Designing a minibinder against a Sulfobacillus DUF4406 protein

The starting design is a helical minibinder of 82 residues that rests mainly its third and fourth helices against the target, a DUF4406 domain-containing protein from Sulfobacillus.

Target sequence: MALPRLYIAGPMTGYDDFNYPAFFAAADQLRAVGYRVINPANIGVHPGWTREDYLRVSLKRLIDHGQGVALLPLWERSGGARLEAQTAVQLQLPVRPLVVWLVRAERLLSVPSAVFLPPSPQDSVNATVL

Starting binder: KKYNLEEFLKAMQKIGKQYDKAVGDEEKLKKVAQENREFFEAFANDKSQREVFLKLADKYGNSFEFLRLAHAIHVLLQLFLQ

Modelled complex:
Amino acid sequence: MALPRLYIAGPMTGYDDFNYPAFFAAADQLRAVGYRVINPANIGVHPGWTREDYLRVSLKRLIDHGQGVALLPLWERSGGARLEAQTAVQLQLPVRPLVVWLVRAERLLSVPSAVFLPPSPQDSVNATVL
Amino acid sequence: KKYNLEEFLKAMQKIGKQYDKAVGDEEKLKKVAQENREFFEAFANDKSQREVFLKLADKYGNSFEFLRLAHAIHVLLQLFLQ
């Protein structure tokens, strides 16, 4: 059975770097243990877009492709993250903290866990754009 | 060491308090990981202990406290394994 595709939900507004490093680090960790990932940080910055434009794109990706939600710390302070989590709940998708998904991967795949591997240096270098 | 459900949660709470005092200082965080090596060795090397963690996650779900503790444990575990 394939692992679910996980949407990463967490705060972006109120951070100097839109919290992109946290999103990319989470994506690296989830991929390392075998999950496919939907990372909202990949949308990037679009001049002229409103908050609603970003939400529309993010929600469409979650609805069309998401099979669960991985929560970053402080997700509940973000209106967008709360909306995404509630949408997932209404679609009966699992919603859990990031580390819970990382530990669950070893149960679901019966393989040695890579949950303890550090994030890739390559993804840290790419955090500013994607 | 094998922690039962209550002992595991108590350890997480103790470590979480130490984490809060050390956040922002990597050297202090490394010291917290070292001072709790028994817990982190158990977590890293014993699948039954990771199952206890998952049972706690199921019990406490998305509570603010559990999310913070889980995050703290994750950060410290990564430092411990370096």

All structures here are computed, and each effect on binding is a judgment of a predicted interface rather than a measurement.

The binder's third helix lays F53, L54 and A57 across a target helix bearing V99, V100 and V103, while binder R50 and D58 form salt bridges with target E106 and R104. The fourth helix reaches the target's P73, W75, E76 and P97. Each mutant is made from, and compared with, the best design so far, called the baseline.

The first mutant combines F53R, L54R and H74L. Binder F53 covers target V99, V100 and V103, and L54 lies against target V103 and R104. H74, on the fourth helix, hydrogen bonds to target Q29 and touches L98, V99 and L102. This is likely a far poorer binder than the baseline, and it has no reliable predicted placement. Putting charges against the valines is a plausible cause, though the changes cannot be separated.

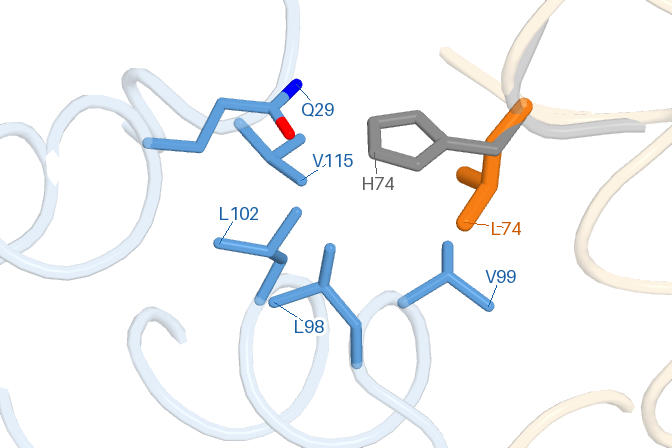
H74L, overlaid on the earlier design's pose near target Q29, L98, V99 and L102, with the old side chain gray, the new one orange and the target's residues blue. The close-ups each come from a single predicted structure, whose polar contacts are dashed; the text follows the consensus of the predictions, so the two can differ.

F43R replaces a ring on the binder's second helix that leans on target V103. This variant is predicted to be a weaker binder. Its position on the target is uncertain, but arginine presumably makes a poor cover for a nonpolar valine.

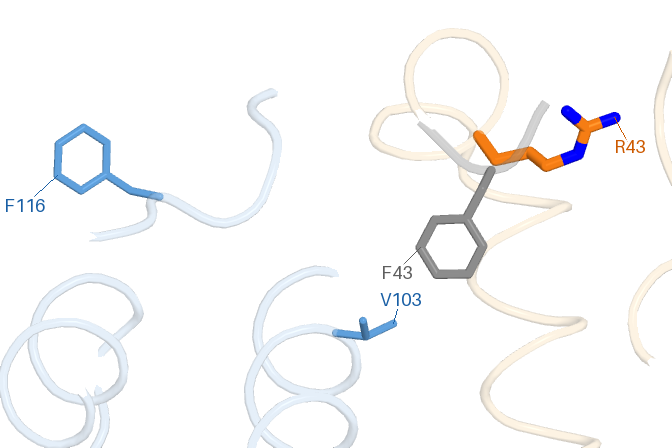
F43R beside target V103 and F116.

L54E puts an acid in place of the leucine lying against target V103 and R104. The predicted effect is to reduce binding greatly, and no trustworthy complex emerges. Glutamate might seem a natural partner for R104, but the leucine's nonpolar contact probably matters more.

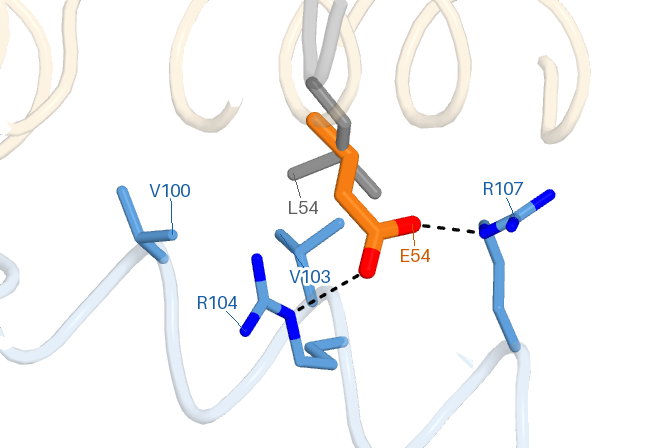
L54E with target V100, V103, R104 and R107.

L81W enlarges a residue near the end of the binder's fourth helix that has no consistent target contact. So edited, the binder is expected to bind about as strongly. The tryptophan meets target F116 and hydrogen bonds to its backbone. The binder also repositions, gaining some contacts while its N62 leaves target L71. Extra contact need not mean a better design, and the baseline stays.

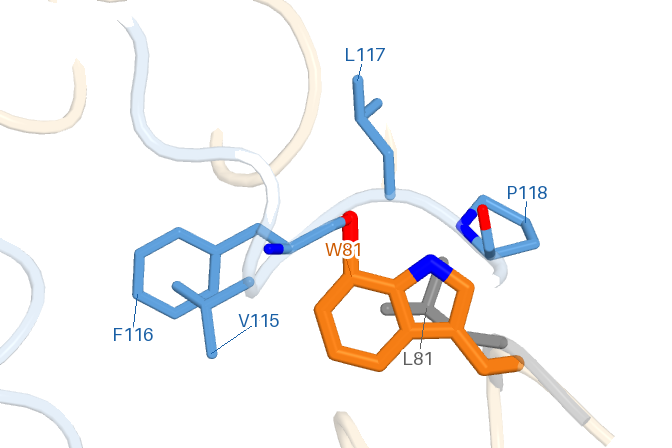
L81W near target V115, F116, L117 and P118, with the old binder overlaid on the new pose.

L54Q returns to the leucine beside target V103 and R104, this time with a neutral amide. In the model, it leaves the binder worse at binding, with no dependable placement. The setback is smaller than with glutamate, suggesting that polarity is costly here and negative charge costlier still.

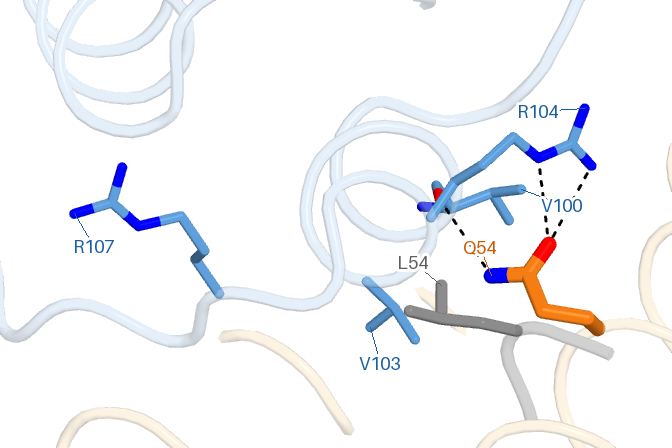
L54Q with target V100, V103, R104 and R107.

F64E changes a ring on the binder's fourth helix that rests against target E76. The result is likely a better binder, and it becomes the baseline. The glutamate finds no regular partner, and binder N62 loses its contact with target L71, so the contacts do not explain the gain.

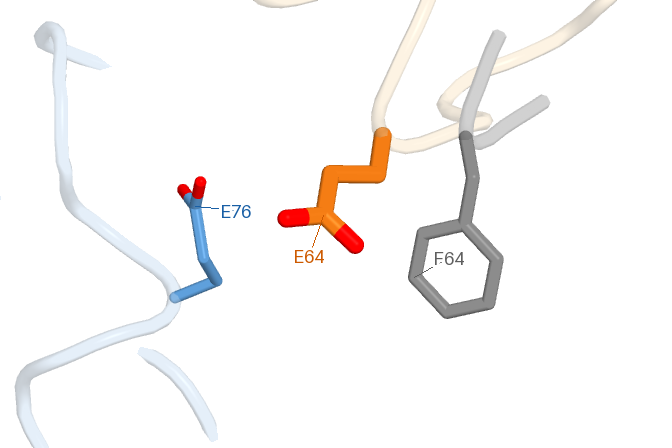
F64E beside target E76.

The next mutant carries F53Y, L67Y and Q78E. Binder F53 sits on the target's valines, while on the fourth helix L67 touches target P97 and Q78 grazes target Q29, A114 and F116. This variant is predicted to be a much weaker binder and cannot be placed with confidence. The tyrosines may crowd the interface, or the new acid may be unwelcome, but none is tested alone.

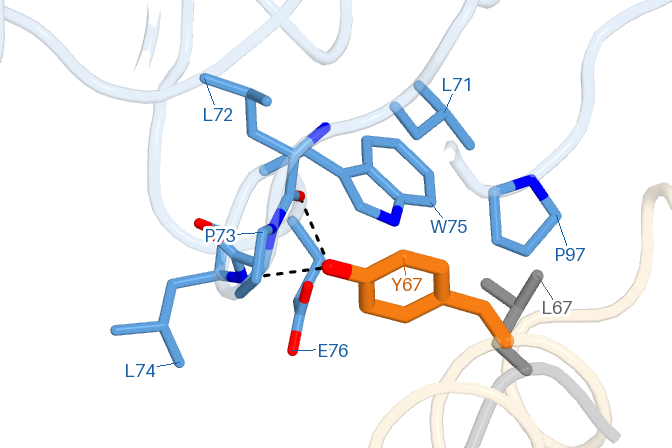
L67Y among target L71, P73, W75, E76 and P97.

A44L and N62D come together. Binder A44, on the second helix, just brushes target L109, and the loop residue N62 now hydrogen bonds to the backbone of target V95. The pair does essentially nothing to predicted binding and is not kept. The binder resettles, with L44 against target F116 and D62 in a salt bridge with target R96. These may merely make up for the lost hydrogen bond.

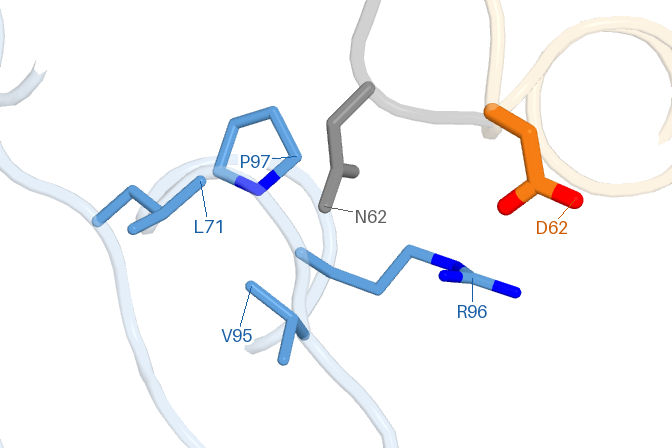
N62D near target L71, V95, R96 and P97.

N62D is next paired with A70I, again replacing the asparagine bonded to target V95, along with a fourth-helix alanine that skims target V99. With these changes, the binder is expected to bind far less strongly. It moves, D62 has no steady partner, I70 only grazes target P97, V99 and V100, and binder A57 comes off target V100. Since N62D was tolerated in the previous pairing, suspicion falls on the bulkier isoleucine, which may wedge the surfaces apart.

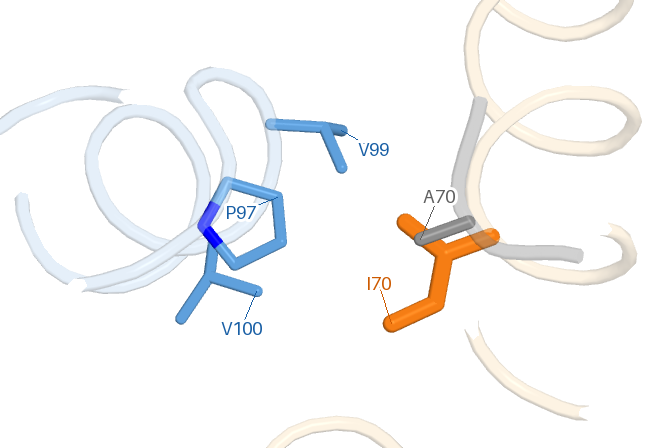
A70I facing target P97, V99 and V100.

F43T shrinks the binder ring that, in this baseline, touches target V103 and L108. It appears to leave the modelled binder worse at binding. Threonine scarcely reaches L108, the binder slides, and its F53 loses target V99. Taken with F43R, this suggests that the position needs both bulk and nonpolar character.

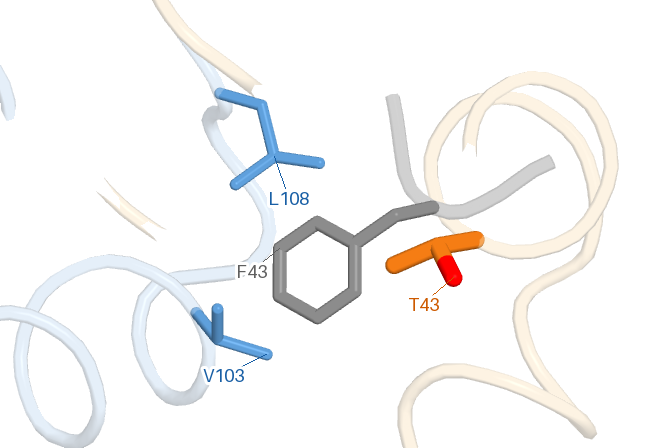
F43T with target V103 and L108.

E51D and L67H alter a third-helix glutamate with no lasting target contact and the leucine on target P97. This is likely a better binder, and both changes enter the baseline. D51 still has no partner, but H67 touches target L71 and W75 as well as P97, and binder E64 gains a salt bridge to target R82. The compact histidine ring may fit where the larger tyrosine did not, though neither was tried alone.

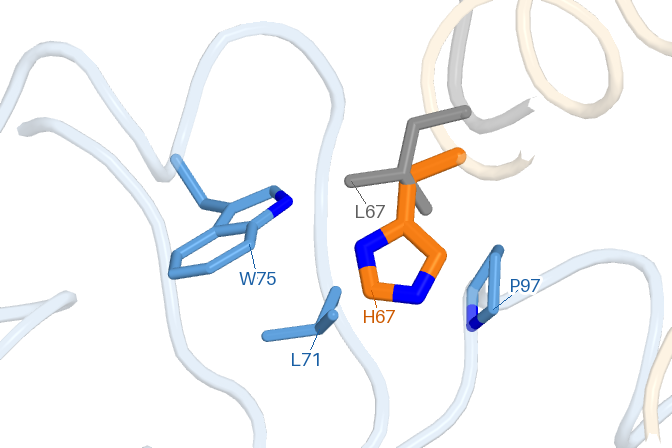
L67H with target L71, W75 and P97.

K47A, G61P and Q78L are made together. Binder K47, on the third helix, forms a salt bridge with target E106, loop residue G61 lightly touches target V95 and R96, and Q78 now hydrogen bonds to the backbone of target A114. The variant is predicted to be a stronger binder and becomes the baseline. L78 lies against target F116, while A47 only brushes target R107 and P61 keeps the glycine's light contacts. The binder shifts so that its R50 pairs with target E106, and its D51 and L54 engage target R107, although H74, L77 and L81 each give up a contact. Better charge pairing, a stiffer loop or the new nonpolar contact could each contribute.

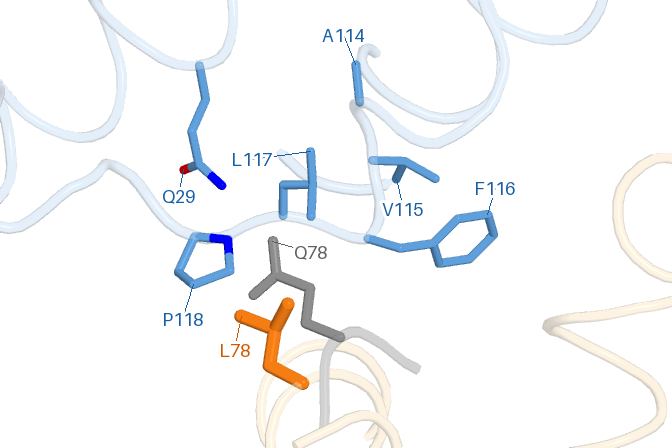
Q78L near target Q29, A114, V115 and F116.

F53D and D58V replace the binder's ring over the target valines and its aspartate bridging target R96 and R104. The predicted effect is a large reduction in binding, with no credible placement. The likely reason is that the pair puts a charge on a nonpolar patch while taking one away from the arginines.

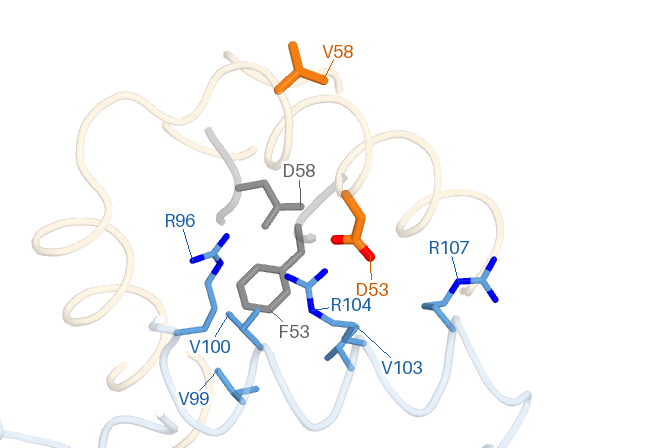
F53D and D58V, overlaid on the earlier design's pose, with target R96, V99, V100, V103 and R104.

H71N and I73V both fall on the binder's fourth helix, where H71 rests on target P73 and I73 makes no regular target contact. Edited this way, the binder is expected to bind more strongly, and both changes are carried forward. N71 keeps the proline contact and hydrogen bonds to the backbone of target L72, while V73 remains out of contact. Binder P61 gains a backbone hydrogen bond to target R96, A44 reaches target F116 and H67 reaches target V95, though D58 loses its bridge to R96. The short amide may let the helix seat better against the target loop, but its share is not isolated.

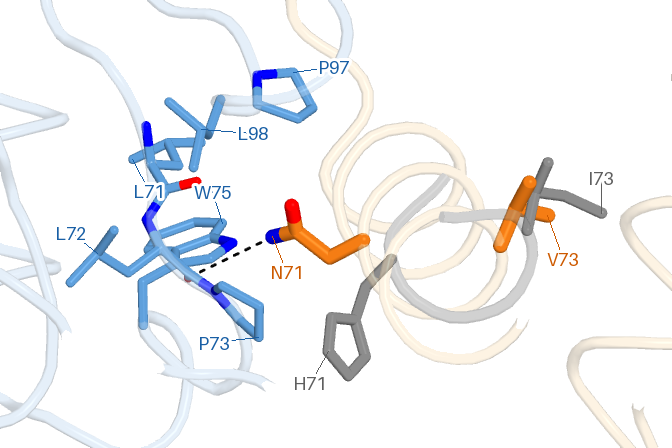
H71N and I73V near target L71, L72, P73, W75 and P97.

A44Q and F53Y change the binder alanine now touching target F116 and the ring over the valines. In the model, they leave the binder much worse at binding. Q44 still meets F116, but Y53 keeps only target V99 and V100, losing V103, and binder N71 loses its hydrogen bond. Both mutants containing F53Y fare badly, hinting that even an added hydroxyl is unwelcome, although Q44 may share the blame.

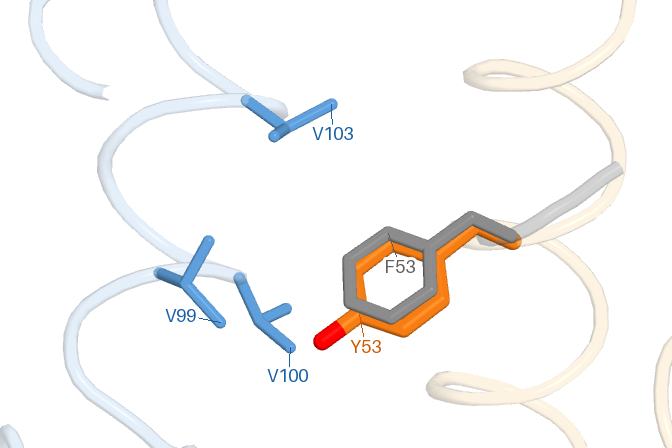
F53Y with target V99, V100 and V103.

E64L and V75I alter the fourth helix, where binder E64 touches target W75 and bridges to R82, and binder V75 contacts target P73 and L130. This is likely a poorer binder than the baseline. L64 keeps W75 but cannot form the salt bridge, and I75 keeps only P73. The N71 hydrogen bond also disappears, along with the binder's R50 and H67 contacts to target F116 and V95. The result fits a preference for an acid at binder position 64, though the larger isoleucine could also disturb the fit.

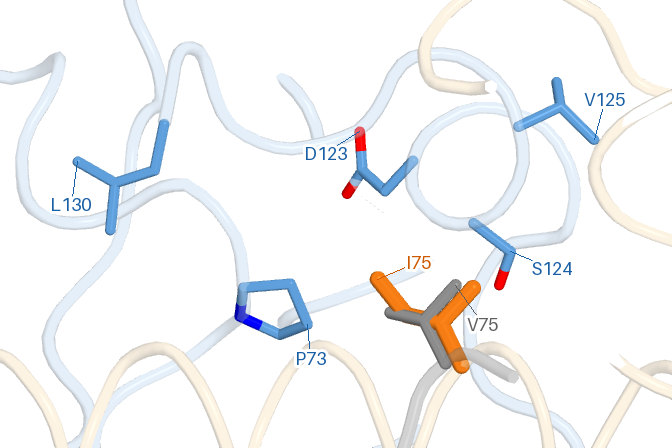
V75I near target P73, V125 and L130.

The best design overall therefore carries K47A, E51D, G61P, F64E, L67H, H71N, I73V and Q78L. It is predicted to bind far better than the start, with a confidently modelled interface.

Final binder: KKYNLEEFLKAMQKIGKQYDKAVGDEEKLKKVAQENREFFEAFANDASQRDVFLKLADKYPNSEEFHRLANAVHVLLLLFLQ

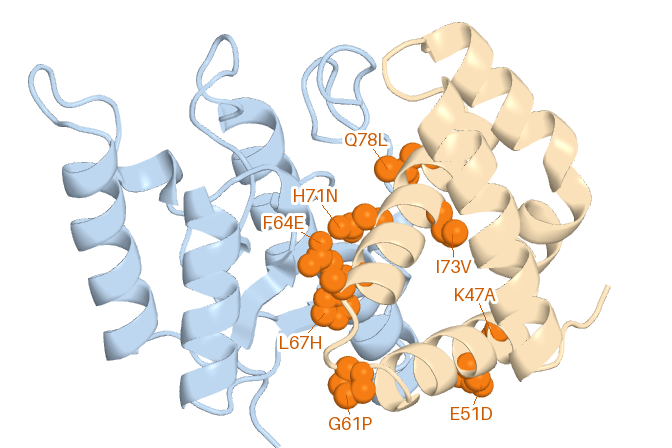
The whole final complex, with the target pale blue, the binder pale orange and the side chains that differ from the start as orange spheres.

The predictions favor a nonpolar center over target V99, V100 and V103, supplied by binder F53, L54 and A57, with the ring of F43 retained nearby. Around it they favor complementary charges, with binder R50 and R68 facing target E106 and E76, and binder D51, D58 and E64 facing target R107, R104 and R82. Along the fourth helix they favor a compact ring at 67 against target L71, W75 and P97, a small residue at 70, and an amide at 71 that reaches the backbone of target L72. Binder A44, L77 and L81 cover target F116, where added bulk brings no predicted gain.

The predictions argue most directly against polar or charged replacements for binder L54 and F43. Less certainly, because the changes came in combinations, they disfavor replacing F53, even with tyrosine, enlarging A70, or returning position 64 to a nonpolar side chain.